Designing a minibinder for a c-type cytochrome

The target is a c-type cytochrome from Hyphomicrobiales, possibly a single domain of the full protein.

Target sequence: MTIVFSDVKTILDRIIGDWEVEHGRAPQLSTHSDNFGWSNRAQLLNSTARGRRLIQPEFVGSADASEANLIRVLTNGLPFVPRMPAGGPFLSDEEILTIKTWIESGAPE

The starting binder has 69 residues: SEEKRILVLSLMEKYLDGMEEYLKSITESDLEEFVNSVEDLSYEEIDDHFRDLRDYYKYGPESYDFFKR

Computed backbone of the complex, before any changes:
């Protein structure tokens, strides 16, 4: 089966909900000045945080999709950025692989 | 740039309290990557980032947002 954007959105929405349960509050995603979110495919692909793209265009449709900032931050974090979601709970390896595969296959609608 | 690298190093020292162990783990490659990623950010933006990161390590993840980058 082809992994489509709605599969990715479902995963990200679920972990937001899990985070809210664990931490007793909603995350403040909108506190950044950047265009940040995953309401639709275009928003996710254009998302930035503090000047960095979550999904750099060179990795879309690329065997190197694991190098996208989104994948790195969900897996282990980035230099000076802790693994996300901050404090857990974290995505499973299978869920991260699903998102990586979506990026690798061209991030289809 | 060398200017942003010097700035980042100074902020690592400014916010050392609370994240000394984390900063000891930072490699030269980590530093270079971060400096490149903040090249277009202002001092205030980078300072805000370091303050948020210091608060994470000093006071715990509750002080840090879900996808704050």
């Amino acid at each position: 089966m082809t992994i489509v954007f709605s599969d990715v959105k479902t995963i990200l929405d679920r972990i937001i909900g899990d985070w809210e349960v664990e931490h007793g509050r909603a995350p403040q995603l909108s506190t950044h000045s950047d265009n940040f979110g995953w309401s639709n495919r275009a928003q996710l692909l254009n998302s930035t945080a503090r000047g960095r793209r979550l999904i750099q265009p060179e990795f879309v449709g690329s065997a190197d999709a694991s190098e996208a900032n989104l994948i790195r931050v969900l897996t282990n974090g980035l230099p000076f950025v802790p693994r996300m979601p901050a404090g857990g709970p974290f995505l499973s390896d299978e869920e991260i692989l699903t998102i990586k595969t979506w990026i690798e296959s061209g991030a289809p609608e | 740039s060398e200017e942003k690298r010097i700035l980042v190093l100074s902020l690592m020292e400014k916010y050392l309290d609370g994240m000394e162990e984390y900063l000891k783990s930072i490699t030269e490659s980590d530093l270079e990557e971060f400096v490149n990623s903040v090249e277009d950010l202002s001092y205030e933006e980078i300072d805000d980032h370091f303050r948020d990161l210091r608060d994470y390590y000093k006071y715990g993840p509750e002080s840090y947002d879900f996808f704050k980058r």

The site spans several loops and short helices. In the starting model, the binder's helices surround the target's Pro79 and Phe80, near Arg50, Arg52 and Arg72. The binder's tail runs past the target's Arg25 to a hydrophobic patch that includes Trp38, Leu74 and Met84. Every structure and binding outcome here is predicted, not measured.

Candidate 1. Put simply, E33M+L53M is predicted to make the binder stick far less tightly than the starting design. Binder Glu33 had formed a salt bridge with the target's Arg72, while binder Leu53 rested on Phe80. Methionine cannot supply that charge pairing, but the variant has no reliable bound structure, so the cause is uncertain.

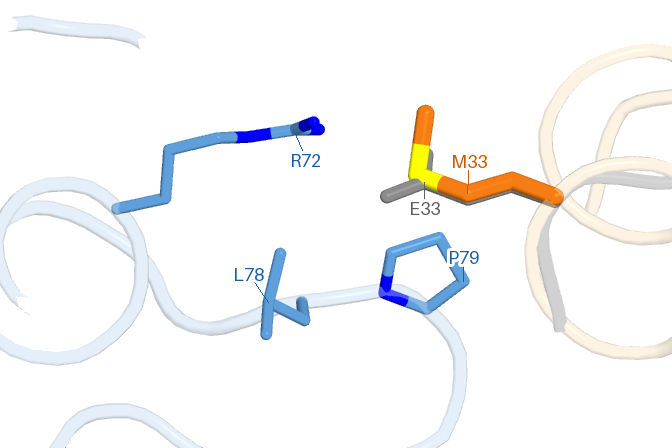
E33M beside the target's Arg72, Leu78 and Pro79, with the old side chain gray, the new one orange and the target blue. Each close-up shows one of several predicted models, with close polar atoms joined by dashes; the discussion ignores those that don't recur across predictions.

Candidate 2. As far as predicted binding goes, M19N+Y59G is about neutral. Neither binder position, one in a loop and one in the fourth helix, holds a steady target contact before or after, which probably explains the tolerance. The starting design stays.

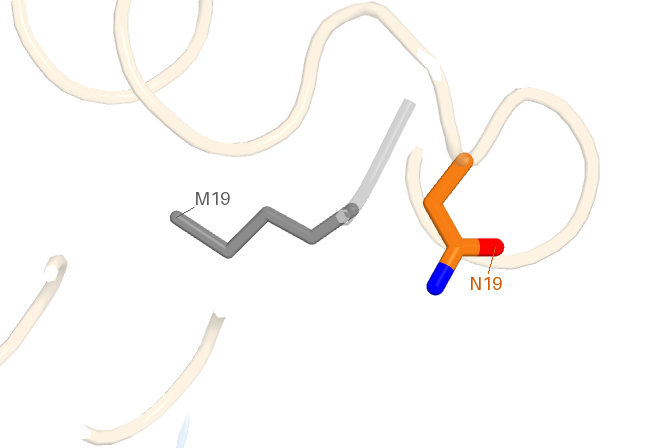
M19N, with no target residue near enough to draw.

Candidate 3. Introducing D30E+F34R sharply lowers the predicted affinity, and no dependable pose emerges. In the binder's third helix, Asp30 had touched the target's Pro79 and Phe34 had touched Phe80. A charged arginine seems a poor partner for that greasy surface, though either change could contribute.

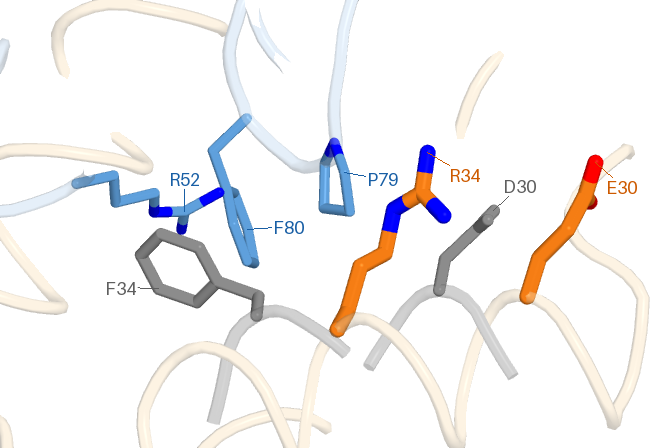
F34R and D30E near the target's Arg52, Pro79 and Phe80.

Candidate 4. Here's the takeaway for F34Y+L53F: predicted binding holds roughly steady. Binder Tyr34 keeps a ring against the target's Phe80, and the larger Phe53 extends from Phe80 to Val81 and Pro82. Lost hydrogen bonds to the target's Arg50 and Gln28 may offset the extra packing, and neither change is kept.

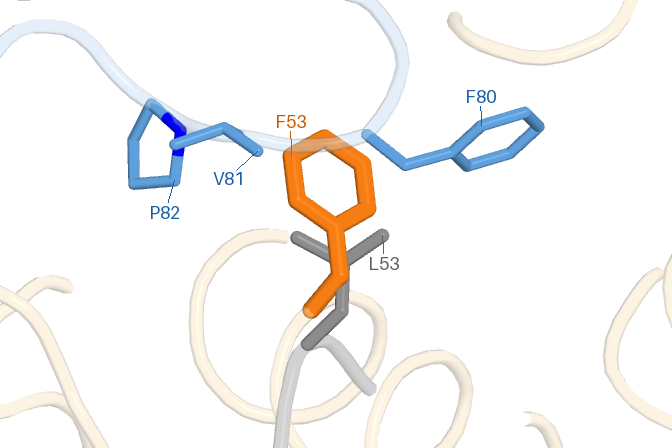
L53F against the target's Phe80, Val81 and Pro82.

Candidate 5. According to the prediction, S10E+L41D binds much like the best design so far. Binder position 10 has no lasting contact either way. In a binder loop, Asp41 trades leucine's packing on the target's Arg50 for salt bridges with Arg50 and Arg52. Hydrogen bonds to Arg50 from binder His49 and Arg69 disappear, perhaps cancelling the benefit, so the starting design remains.

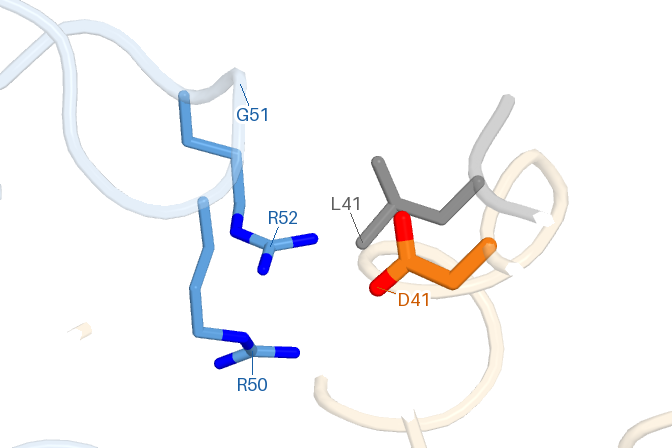
L41D near the target's Arg50, Gly51 and Arg52.

Candidate 6. Put simply, E33N+L41N weakens the modelled grip. Binder Asn33, short and uncharged, loses the salt bridge to the target's Arg72 and only grazes Pro79. Binder Asn41 hardly reaches Arg50, where leucine had packed. Both losses plausibly count.

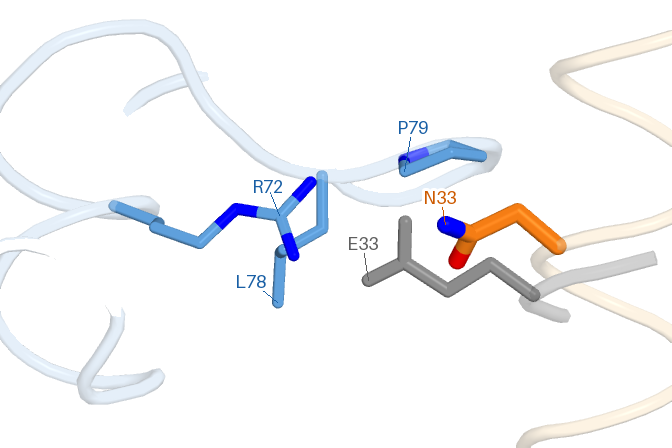
E33N beside the target's Arg72, Leu78 and Pro79.

Candidate 7. For predicted binding, D30L+D52N is detrimental. Binder Leu30 lies on the target's Pro79 as aspartate did, while binder position 52 loses its faint touch on Arg50. Removing negative charges near an arginine-rich surface may hurt, but the contacts give no clear explanation.

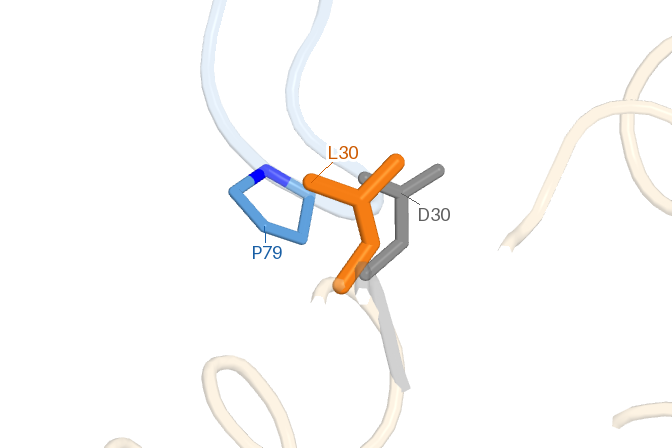
D30L next to the target's Pro79.

Candidate 8. Introducing D40N+L41R raises the predicted affinity. Binder position 40 stays out of steady contact. Binder Arg41 preserves the packing on the target's Arg50 and adds a hydrogen bond to its backbone, while binder Glu33 gains a salt bridge with Arg52. Arginine's long chain and hydrogen-bonding tip may outweigh the like charges, though its effect is not isolated. Both changes carry forward.

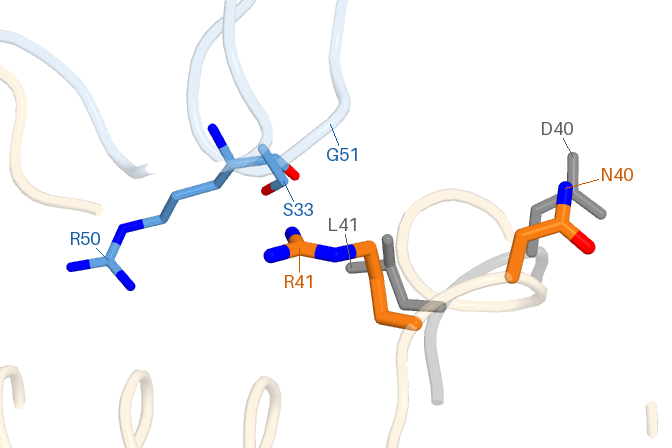
L41R and D40N near the target's Ser33, Arg50 and Gly51.

Candidate 9. The takeaway for F34L+D65P is that computed binding deteriorates. Binder Leu34 still meets the target's Phe80, but without a ring. In the binder's tail, Pro65 gives up aspartate's salt bridge with the target's Arg25 and merely brushes Gln28. Binder Arg41 also loses its new hydrogen bond. The missing polar links may explain part of the decline.

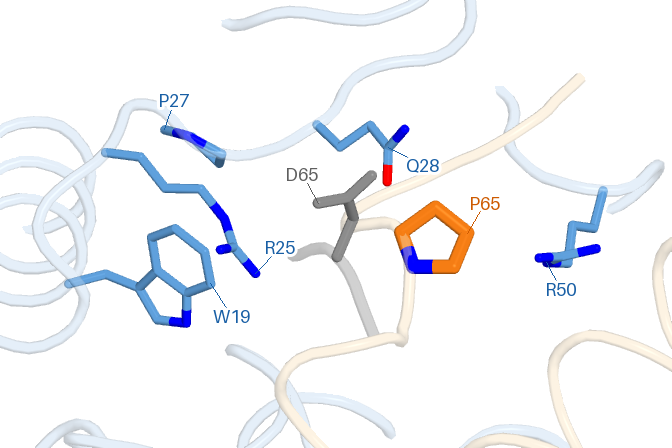
D65P among the target's Trp19, Arg25, Pro27, Gln28 and Arg50.

Candidate 10. The F50Q+Y64S variant is predicted to bind far worse than the best design so far, with no trustworthy placement on the target. Binder Phe50 had packed against the target's Phe80, and binder Tyr64 had covered Pro82, Met84 and Ala86. Smaller polar side chains probably cannot replace so much hydrophobic surface.

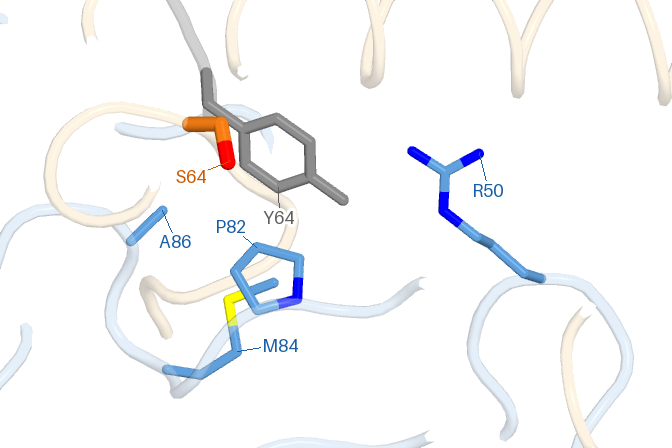
Y64S, laid onto the earlier design's pose, near the target's Arg50, Pro82, Met84 and Ala86.

Candidate 11. Put simply, E2K+R69I makes the binder stick more tightly in the model. Binder position 2 makes no steady contact. At the tail's tip, Arg69 had touched the target's Thr31 and bonded through its backbone to Arg50. Ile69 instead nestles among Ala49, Leu54, Val73, Val81 and Met84, with a backbone hydrogen bond to Arg52. A branched hydrophobic side chain suits this pocket and is the likelier source of the gain. Both changes are kept.

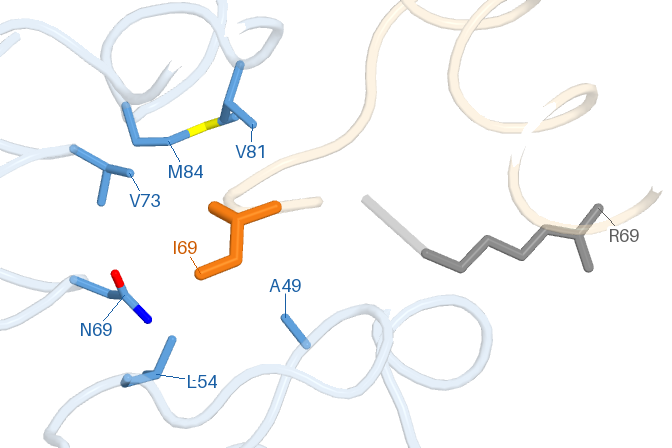
R69I, with the old binder laid onto the new pose, among the target's Ala49, Leu54, Asn69, Val73, Val81 and Met84.

Candidate 12. As far as computed binding goes, Y22R+D30E is harmful. Tyr22, in the binder's second helix, both packed on the target's Phe80 and hydrogen-bonded to its backbone, and Arg22 does neither. Binder Glu30 still touches Pro79, so the lost tyrosine is the more obvious suspect.

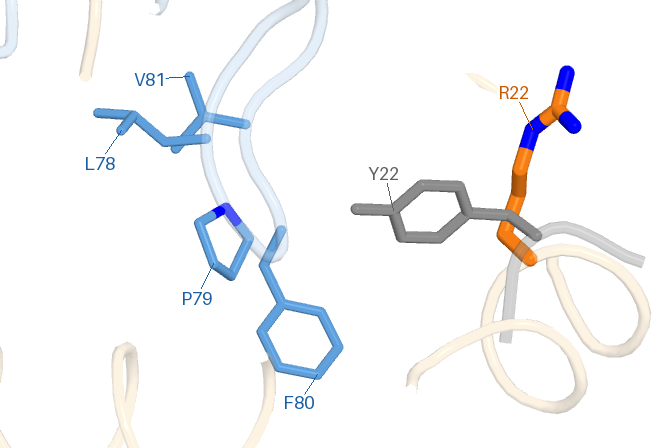
Y22R near the target's Leu78, Pro79, Phe80 and Val81.

Candidate 13. Introducing F50I+D65E increases the expected affinity. Binder Asp65 had by now lost its salt bridge to the target's Arg25. The longer Glu65 restores it and keeps a hydrogen bond to the backbone of Gln28. Binder Ile50 lets go of the target's Phe80, while binder Leu31 comes into contact with it. Glutamate's reach may drive the gain, and the ring at position 50 appears dispensable. Both changes carry forward.

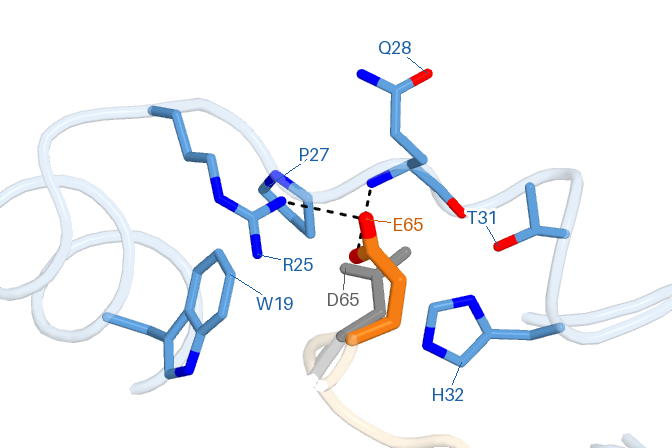
D65E among the target's Trp19, Arg25, Pro27, Gln28, Thr31 and His32.

Candidate 14. Here's the takeaway for D30Y+D48E: predicted binding declines. Binder Tyr30 adds the target's Leu78 to its Pro79 contact, and binder position 48 loses a marginal touch on Arg50. Farther off, binder Phe67 loses contacts with the target's His32, Leu54 and Pro85. That loosening could matter, though its cause is unclear.

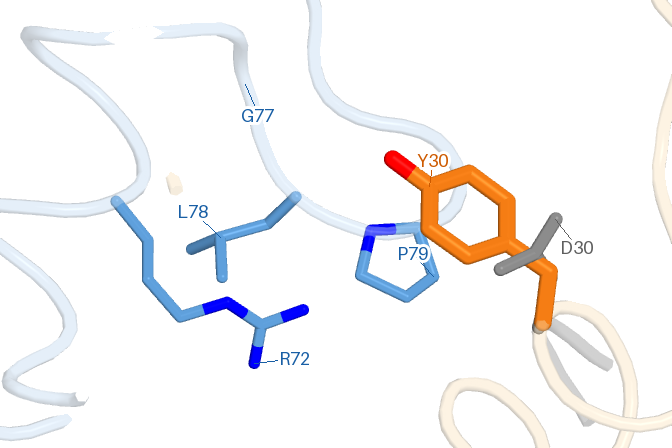
D30Y near the target's Arg72, Gly77, Leu78 and Pro79.

Candidate 15. According to the prediction, F34M+K68F binds worse than the best design so far. Binder Met34 stays on the target's Phe80. In the tail, Phe68 removes lysine's like-charge approach to the target's Arg50, but also its packing on Thr31 and His32. Binder Tyr64 loses hydrogen bonds too, so the losses seem to outweigh any electrostatic relief.

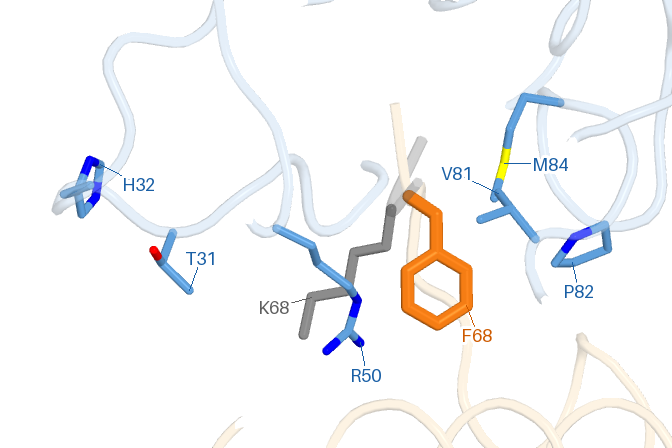
K68F near the target's Thr31, His32, Arg50, Val81, Pro82 and Met84.

Candidate 16. Put simply, E33Y+F67T greatly loosens the predicted hold. Binder Phe67 had filled a hydrophobic pocket lined by the target's Phe36, Leu54, Leu70, Val73, Leu74, Met84 and Pro85. The small Thr67 sits by Leu29 and Ser30 instead. Binder Tyr33 swaps the Arg72 salt bridge for a hydrogen bond to the target's Asn69. The vacated pocket is probably a major cost.

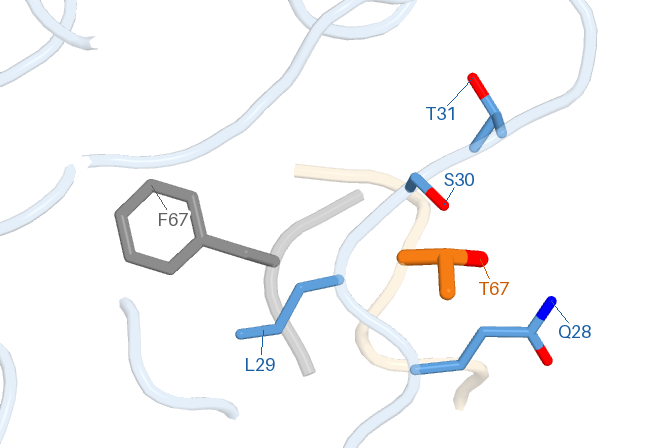
F67T, with the old binder laid onto the new pose, near the target's Gln28, Leu29, Ser30 and Thr31.

Candidate 17. For modelled binding, E33N+F66D is strongly detrimental. Binder Asn33 again forfeits the Arg72 salt bridge. Binder Asp66 keeps the target's Pro27 and Pro85 but loses phenylalanine's packing on Ile16, Trp19, Leu29, Phe36 and Trp38. The drop is steeper than in candidate 6, which also had E33N, suggesting that this oily patch suits a charge badly.

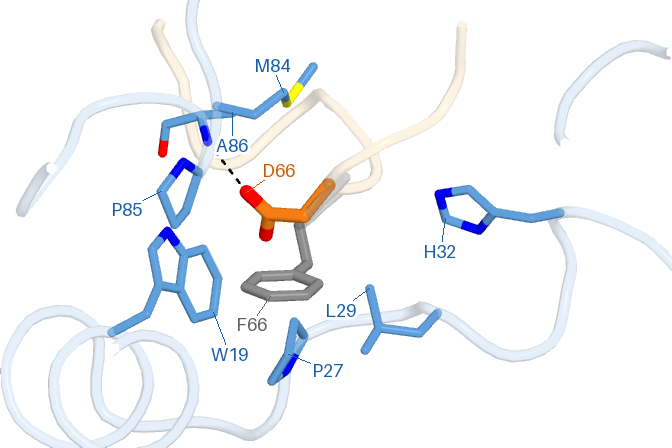
F66D among the target's Trp19, Pro27, Leu29, His32, Met84, Pro85 and Ala86.

The best design overall is candidate 13, carrying E2K+D40N+L41R+F50I+D65E+R69I. It is predicted to bind far better than the start, with a confidently modelled interface.

Final sequence: SKEKRILVLSLMEKYLDGMEEYLKSITESDLEEFVNSVENRSYEEIDDHIRDLRDYYKYGPESYEFFKI

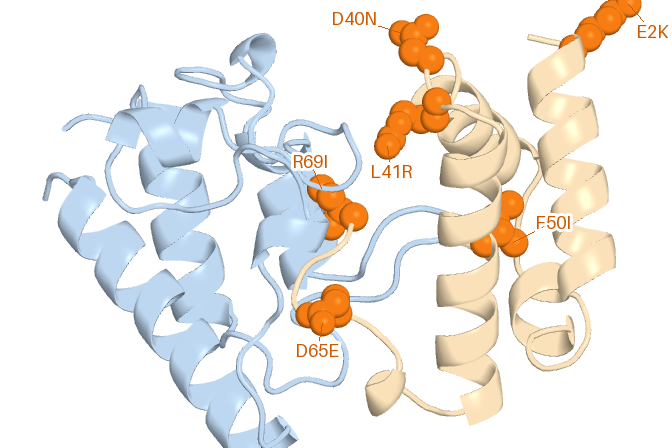
The final complex, with the target pale blue, the binder pale orange and side chains that differ from the start as orange spheres.

So what does this target want? Changes always came in pairs, so single-position lessons are inferences. The predictions favor a binder tail with aromatic rings at 64, 66 and 67 and a branched hydrophobic residue at 69. Around the target's Phe80, they favor binder Tyr22, an aromatic at 34, and leucine or phenylalanine at 53. Among polar contacts, they favor binder Glu33 facing the target's Arg72, Glu65 facing Arg25, and Arg41 reaching the backbone of Arg50.

The predictions argue against small or charged replacements for the tail's rings, arginine at 22 or 34, proline at 65, and removing the acid at 33. Binder Asp30 also seems best left alone, since every candidate that replaced it fared worse, although the contacts do not show why.